A lysine stood out among the apolar side chains of this site, salt-bridged to the first helix of a 65-residue, three-helix minibinder. It belonged to the target, an HTH MarR-type domain-containing protein from an unclassified Chloroflexota bacterium.

Target sequence: METEKERLIREIHQLGKEISHSMERYACGAWIDLDLTIGQLKSLMLIDFEGGICVKDLASALKMAPSNATNLVDSLVKAGLVSREENPGDRRMMLLKTTPQGKNLTTNLRESAMRQMSELLTQFSLDGLRALADGLNTFLKLVKAQEIRSDKIPPSQSQTIKLTAPQEEKQQ

Starting binder: MSERERFLTYAVLFVLDIQEDIRNGRYTKEAQDFHLLQILVLASGPGNADLMKSLYEQYQKARNR

Modelled complex:
């Protein structure tokens, strides 16, 4: 027997999936039509964001074996999107940087996502936009409460707070 | 890199991880919740990059449990 809350949760999940699918269709040229894997796209975005990163740190950020990261990088270099440059501070360590073509692609990826969303939002009624903003604010408050709770004076619900989850050795 | 570029970079990284999980059969109810949140925050427009970063990092922790 399904409660109304359970029905709404299921509906929200289905709507989210449909929205994501629709956004992919509008952003097809941004990444779906690219001859790149998701791993290659993530690598390119991270290299561009860091402005220079060695393969070791890239592998760590992507949580993959160094040999796999090297293969991803080799493919991006062959595609003309990434270059290897000598590190002035450590000649034994090569830095990965985006080429102008790679930078253009990452810029397009960022802007295509925003353009698609902006076009969709302009079609909302004012009441629709208010409802969306209210839902988003509710989600944000819940997310922030979870982060703050892990640092709070311990309530009696002594869950395994801070027990694990240190996957971020790089701590951006 | 500007605040807008930082915001959108995290938004793209976030959705790429979600799409990877969808393709690999890991689109759990938790992943669906994060996906909807990513969409809604992106829909609010480029704003606080630290917010998008925080949500992305929370998803990273959730997906690696």
């Amino acid at each position: 027997m399904e409660t109304e809350k359970e029905r709404l949760i299921r509906e929200i999940h289905q709507l989210g999936k449909e929205i994501s699918h629709s956004m992919e269709r509008y952003a097809c040229g941004a990444w779906i039509d690219l001859d790149l894997t998701i791993g290659q796209l993530k690598s390119l975005m991270l290299i561009d964001f860091e402005g220079g990163i060695c393969v070791k740190d890239l592998a760590s950020a992507l949580k993959m074996a160094p040999s796999n990261a090297t293969n991803l990088v080799d493919s991006l270099v062959k595609a003309g999107l990434v270059s290897r440059e000598e590190n002035p501070g450590d000649r034994r360590m090569m830095l990965l940087k985006t080429t102008p073509q790679g930078k253009n692609l990452t810029t397009n990826l960022r802007e295509s996502a925003m353009r698609q969303m902006s076009e969709l939002l302009t079609q909302f009624s004012l009441d629709g936009l208010r409802a969306l903003a209210d839902g988003l604010n509710t989600f944000l408050k819940l997310v922030k409460a979870q982060e703050i709770r892990s640092d709070k004076i311990p309530p009696s619900q002594s869950q395994t707070i801070k027990l694990t989850a240190p996957q971020e050795e790089k701590q951006q | 890199m500007s605040e807008r570029e930082r915001f959108l970079t995290y938004a793209v990284l976030f959705v790429l991880d979600i799409q990877e999980d969808i393709r690999n059969g890991r689109y759990t109810k938790e992943a669906q919740d994060f996906h909807l949140l990513q969409i809604l925050v992106l829909a609010s427009g480029p704003g606080n990059a630290d917010l998008m970063k925080s949500l992305y990092e929370q998803y990273q922790k959730a997906r690696n449990r």

That residue, Lys42, paired with binder Asp17 and Glu20. Binder helix 1 also covered target Met45 and Phe49, while helix 2 lay against target Ile19, Met117 and Phe139. All structures and outcomes here came from computational prediction, not measurement. Each variant was built on the template, the best design up to that point, and compared with it.

## Variant 1

Leu8→Ile + Val12→Met + Pro46→Trp scored below the starting template. Binder Leu8 had rested on target Arg110 and Met114, Val12 on Met45, and Pro46 on Met114. The variant could not be placed reliably, so crowding by the larger side chains is only a guess.

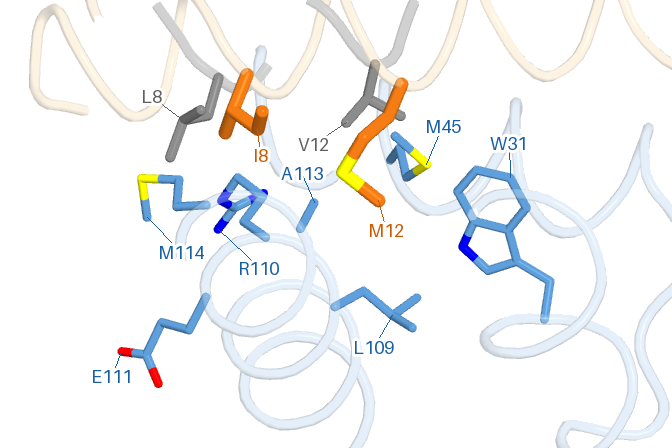
Val12→Met and Leu8→Ile near target Met45, Arg110 and Met114, with old side chains gray, new ones orange and target residues blue. The close-ups each come from a single predicted structure, whose polar contacts are dashed; the text goes by what most predictions agree on, which may be fewer bonds.

## Variant 2

Gln32→Ser + Lys61→Leu scored above the template and replaced it. In helix 2, Gln32 had grazed target His13, whereas the smaller serine sat against target Lys17. Position 61 made no lasting contact either way. The binder shifted, bringing its Ile22 onto target Glu24 and its Leu36 onto Gly16, which perhaps outweighed a lost hydrogen bond to His13.

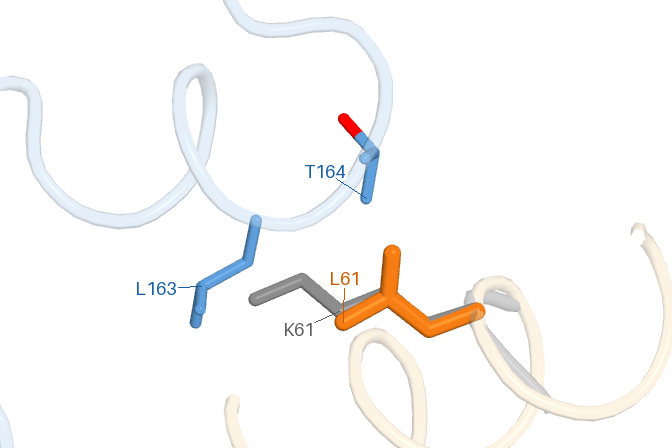
Lys61→Leu near target Leu163 and Thr164, with the old binder laid onto the new pose.

## Variant 3

Val15→Glu + Ile22→Arg + Leu42→Met scored about level with the template and was not kept. Glu15 reached target Ala27, Arg22 added a salt bridge to target Glu24, and Met42 extended the leucine's footprint to target Ala113. Together, these extra contacts brought no clear benefit.

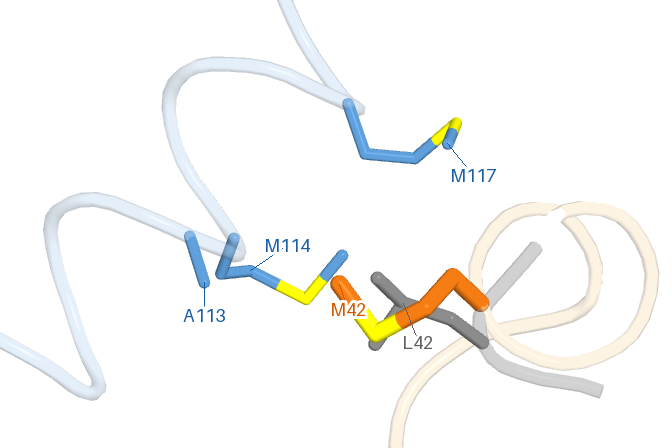
Leu42→Met beside target Ala113, Met114 and Met117.

## Variant 4

With Gln19→Asn + Leu42→Ala + Asn48→Trp, the design scored far below the template. Gln19 had lain against target Glu24 and Trp31, and Leu42 against target Met114 and Met117; loop residue Asn48 had no regular partner. Shortening both contacting side chains may have undone that packing, but no dependable pose emerged to show it.

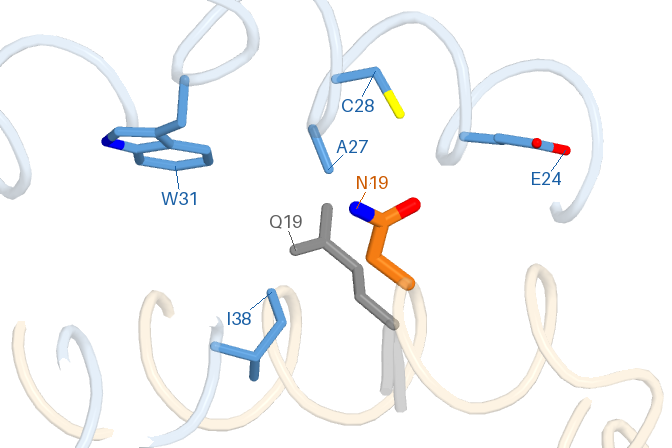
Gln19→Asn near target Glu24, Trp31 and Ile38.

## Variant 5

Glu20→Ile + His35→Leu scored below the template. Ile20 kept the contact with target Ile38. Leu35 still touched target Ser20 but could not reproduce the histidine's hydrogen bond. That loss, or the removal of an acid near target Lys42, may have been the cost.

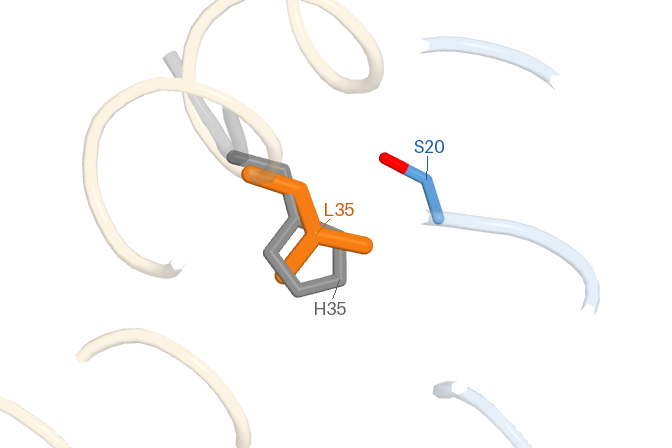
His35→Leu beside target Ser20.

## Variant 6

The pair Tyr27→Ile + Glu57→Ser scored far below the template. Loop residue Tyr27 had hydrogen-bonded to target Ser20, which an isoleucine side chain cannot do, while Glu57 had no stable contact. Suspicion falls on the tyrosine edit, although the variant's placement was too uncertain to confirm it.

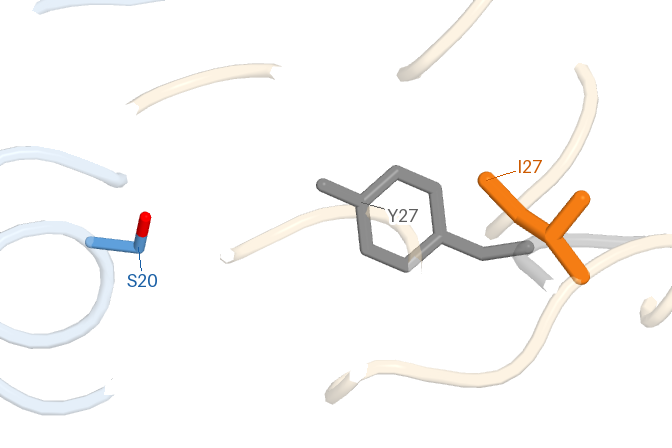
Tyr27→Ile near target Ser20.

## Variant 7

Val12→Ile + Asn48→Asp scored below the template. The larger Ile12 reached beyond target Met45 to Leu109, Arg110 and Ala113, and Asp48 stayed off the interface. The binder also moved, parting its Gln19 from target Trp31, Ile22 from Glu24 and Tyr27 from Ser20, which possibly outweighed the added packing.

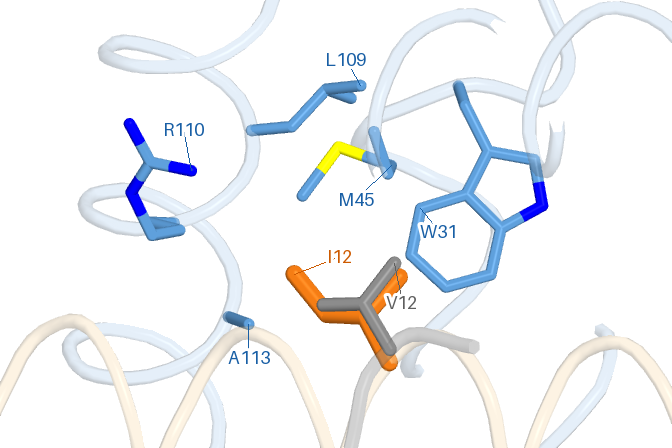
Val12→Ile among target Met45, Leu109, Arg110 and Ala113.

## Variant 8

His35→Phe + Gln60→Lys came in below the template. Phe35 spread over target Ile19, Ser20 and Met23 but gave up the hydrogen bond to Ser20; position 60 had no settled contact. Both apolar replacements of His35 had now accompanied a drop, suggesting that its polar ring mattered.

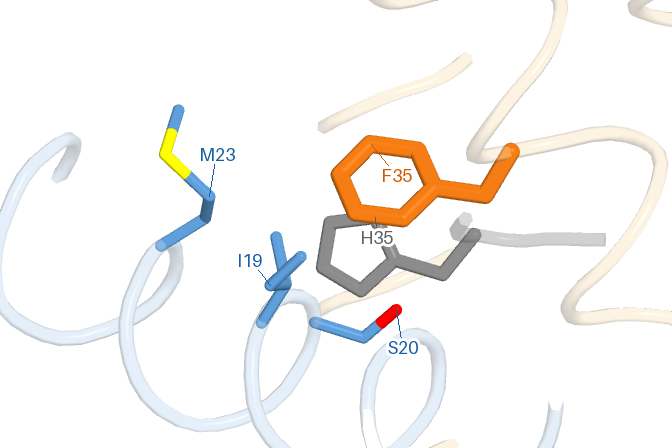
His35→Phe against target Ile19, Ser20 and Met23.

## Variant 9

Val12→Ile + Gln19→Ile + Ile22→Arg scored above the template and was carried forward. In a shifted pose, Ile12 added target Leu109 and Arg110, and Ile19 added target Ile38 while keeping Glu24 and Trp31. Arg22 exchanged simple packing on Glu24 for a salt bridge and hydrogen-bonded to target Ser20, which binder Tyr27 released. Ile12 and Arg22 had appeared before without a gain, so the apolar fit of Ile19, or the combination, probably made the difference.

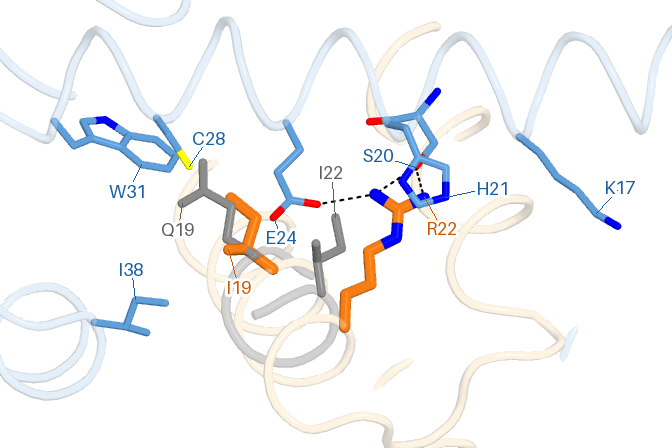
Gln19→Ile and Ile22→Arg near target Ser20, Glu24, Trp31 and Ile38.

## Variant 10

Arg6→Lys + Val15→Glu scored above the new template and succeeded it. Lys6 lay on target Phe49 as the arginine had. Val15 had touched target Trp31, whereas Glu15 only brushed target Met23 and Ala27. The gain may have been indirect, since binder Leu13 now met target Met45 and binder Leu37 met target Leu163.

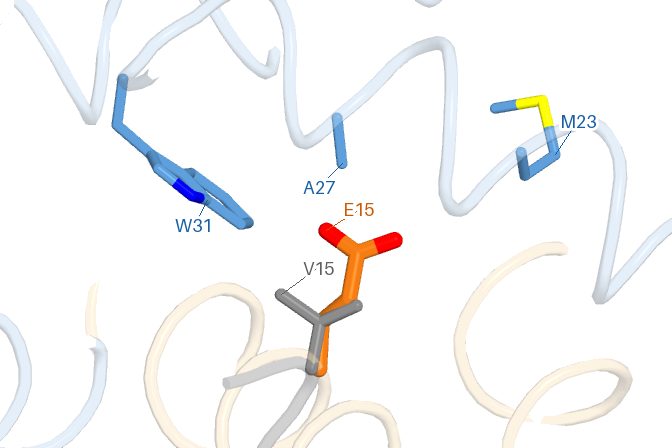
Val15→Glu near target Met23, Ala27 and Trp31.

## Variant 11

Ser32→Asn + Leu42→Met + Leu61→Lys scored far below the template. Ser32 had skimmed target Ser20; Asn32 hydrogen-bonded to the backbone of target Lys17. Met42 added target Ala113 to Met117, and position 61 stayed clear. The newly acquired contacts of binder Leu13 and Leu37 disappeared, perhaps costing more than the local gains.

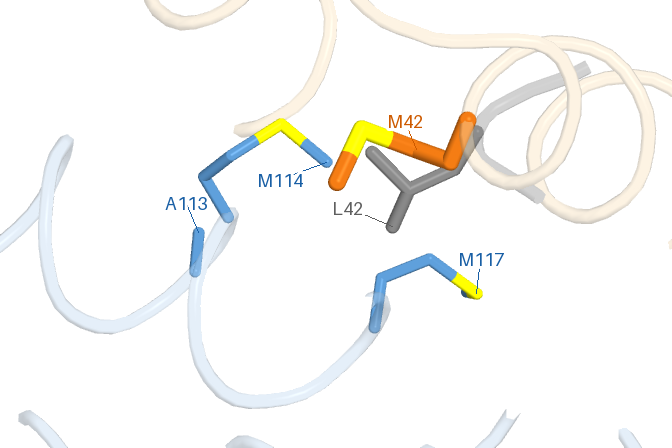
Leu42→Met near target Ala113, Met114 and Met117.

## Variant 12

The design with Arg22→Ile + Ser32→Pro scored below the template. Ile22 forfeited the salt bridge to target Glu24 and the hydrogen bond to Ser20, a plausible penalty. Pro32 leaned on target Lys17, and the shifted binder lost the contacts of its Leu40 with target Phe139 and its Leu51 with Val143.

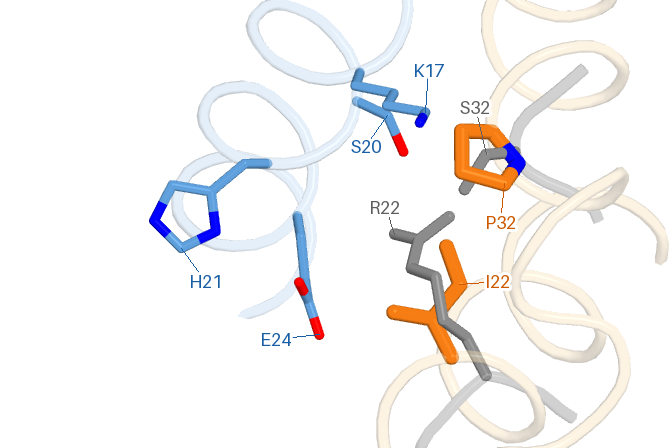
Arg22→Ile and Ser32→Pro near target Lys17, Ser20 and Glu24.

## Variant 13

Ile18→Ala + Ser32→Asn scored far below the template. Position 18 had no persistent target contact, and Asn32 only skirted target Lys17 and Ser20. Yet the pose changed, separating binder Leu13, Glu20 and Arg22 from target Met45, Lys42 and Ser20, respectively. Ile18 may have supported the binder's own core.

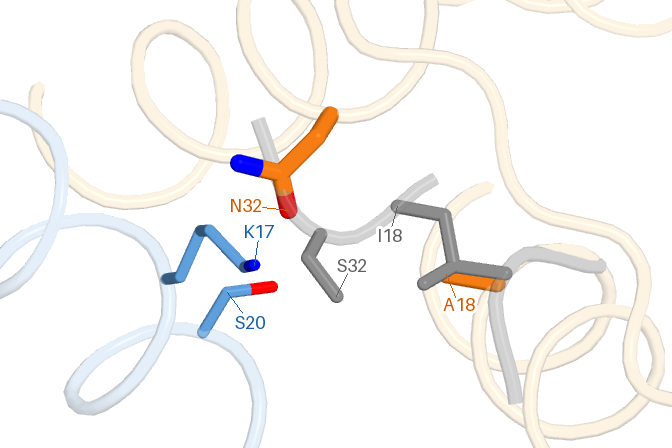
Ser32→Asn and Ile18→Ala with target Lys17 and Ser20.

## Variant 14

Ile39→Val + Gln58→Asp landed far below the template. The shorter Val39 touched target Ile19 instead of Met23, while position 58 remained at the fringe of the target's tail. Binder Leu13, Leu40 and Leu51 all lost packing, suggesting a looser apolar interface.

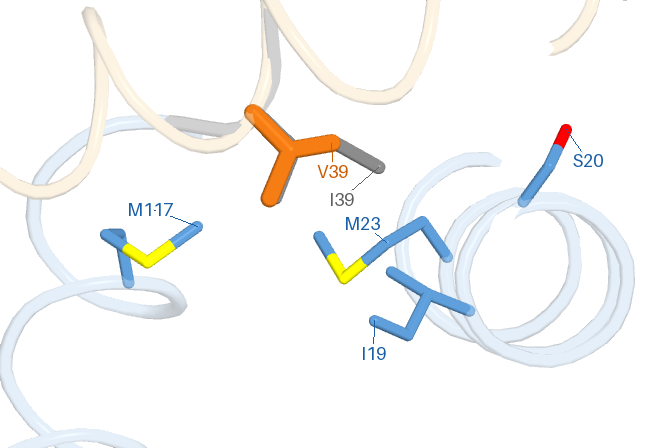
Ile39→Val near target Ile19, Met23 and Met117.

## Variant 15

Phe7→Thr + Arg23→Lys scored far below the template. The Phe7 ring had covered target Met114, which the small threonine did not hold. Lys23 kept the charge but lost arginine's salt bridge to target Glu24. Either loss could have been responsible.

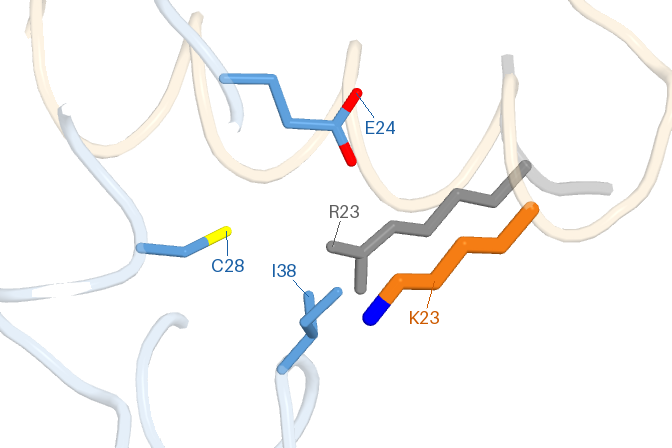
Arg23→Lys near target Glu24, Cys28 and Ile38.

## Variant 16

Together, Ile39→Tyr + Gln58→Trp scored far below the template. Tyr39 touched target Ile19 and Met117 as well as Met23, and Trp58 lost a glancing contact with target Lys162. Binder Leu37 and Leu51 left target Leu163 and Val143. Position 39 may suit isoleucine's size, although both variants testing it also changed Gln58.

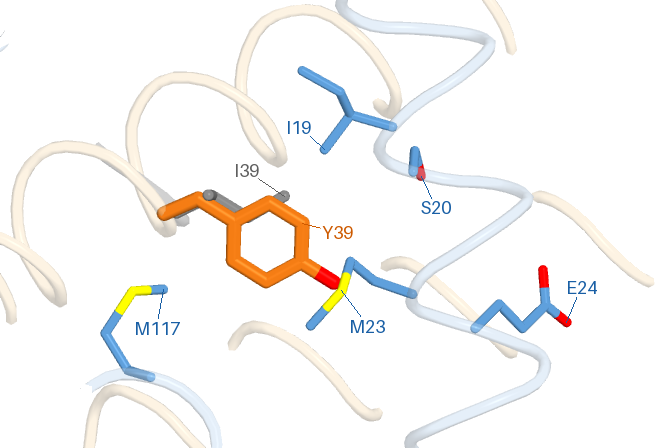
Ile39→Tyr among target Ile19, Met23 and Met117.

## Variant 17

Arg22→Lys + Pro46→Ala scored far below the template. Lys22 still hydrogen-bonded to target Ser20, but neither it nor binder Arg23 bridged to target Glu24. Arginine's broad guanidinium group may be needed to span both partners. Ala46 lost a faint touch on target Met114 and may also have loosened its loop.

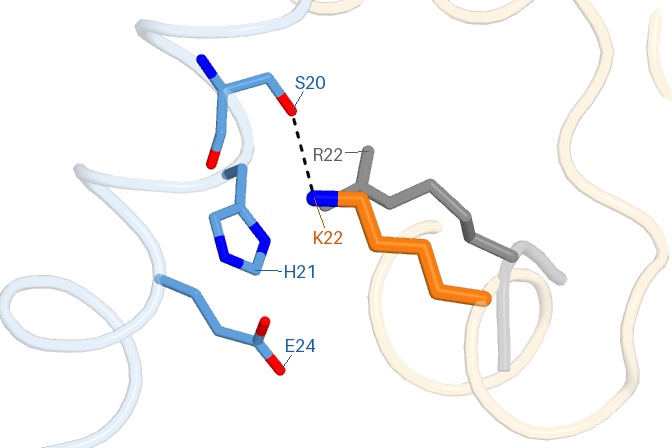
Arg22→Lys beside target Ser20, His21 and Glu24.

## Variant 18

Ser32→Asn + Ala62→Glu + Asn64→Phe scored below the template. Asn32 rested on target Lys17, Glu62 found no partner, and Phe64 kept the contact with target Lys63. The damage may have lain elsewhere, as binder Thr9 and Leu13 came off target Met45 and binder Leu51 off Val143.

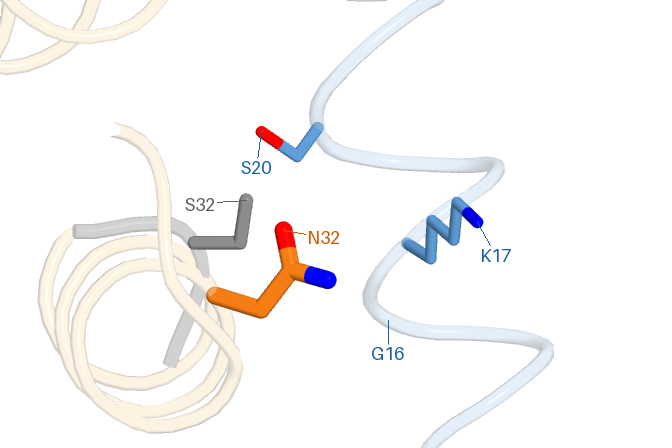
Ser32→Asn near target Gly16, Lys17 and Ser20.

## Variant 19

With Gln58→Ala + Ala62→Arg, the binder scored below the template. Neither new helix 3 residue engaged the target, where Gln58 had only grazed Lys162. Binder Leu37, Leu40 and Leu51 lost contacts with target Leu163, Phe139 and Val143, for reasons the edited positions left unexplained.

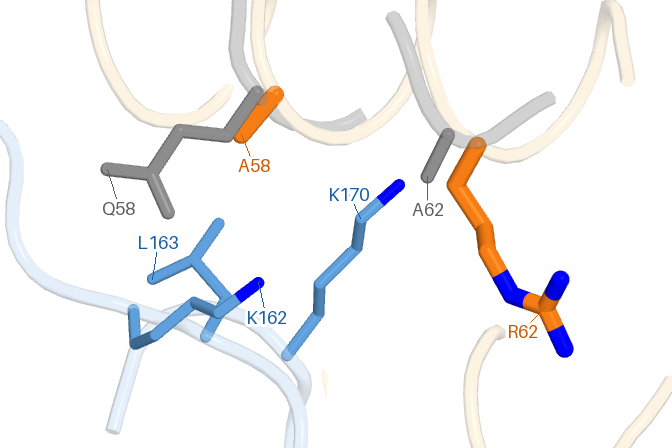
Gln58→Ala and Ala62→Arg near target Lys162, Leu163 and Lys170.

## What this target wants

Variant 10 was the best design, scoring far above the start with a confidently predicted interface. It carried Arg6→Lys + Val12→Ile + Val15→Glu + Gln19→Ile + Ile22→Arg + Gln32→Ser + Lys61→Leu.

Final binder: MSEREKFLTYAILFELDIIEDRRNGRYTKEASDFHLLQILVLASGPGNADLMKSLYEQYQLARNR

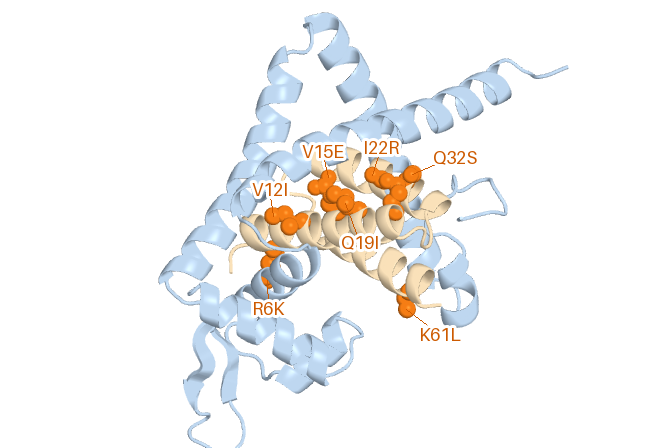
The final complex, with the target pale blue, the binder pale orange and side chains that differ from the start as orange spheres.

The predictions favor a broad apolar face. On helix 1, that means Phe7 and Leu8 against target Met114, Ile12 and Leu13 against Met45, and Leu16 and Ile19 against Trp31 and Ile38. Further along, it means medium-sized aliphatic side chains at binder positions 37, 39, 40, 42 and 51, meeting target Leu163, Met23, Phe139, Met117 and Val143, respectively.

Around that face, they favor acids at binder positions 17 and 20 for target Lys42, arginines at 22 and 23 for target Glu24, histidine at 35 for target Ser20, and a small serine at 32. They disfavor lysine in place of those arginines, an apolar residue at 35, resizing binder Ile39, and trimming binder Phe7 or Ile18. Because edits always came in groups, each preference remains an inference. Added contacts at an edited position often failed to help when packing elsewhere gave way.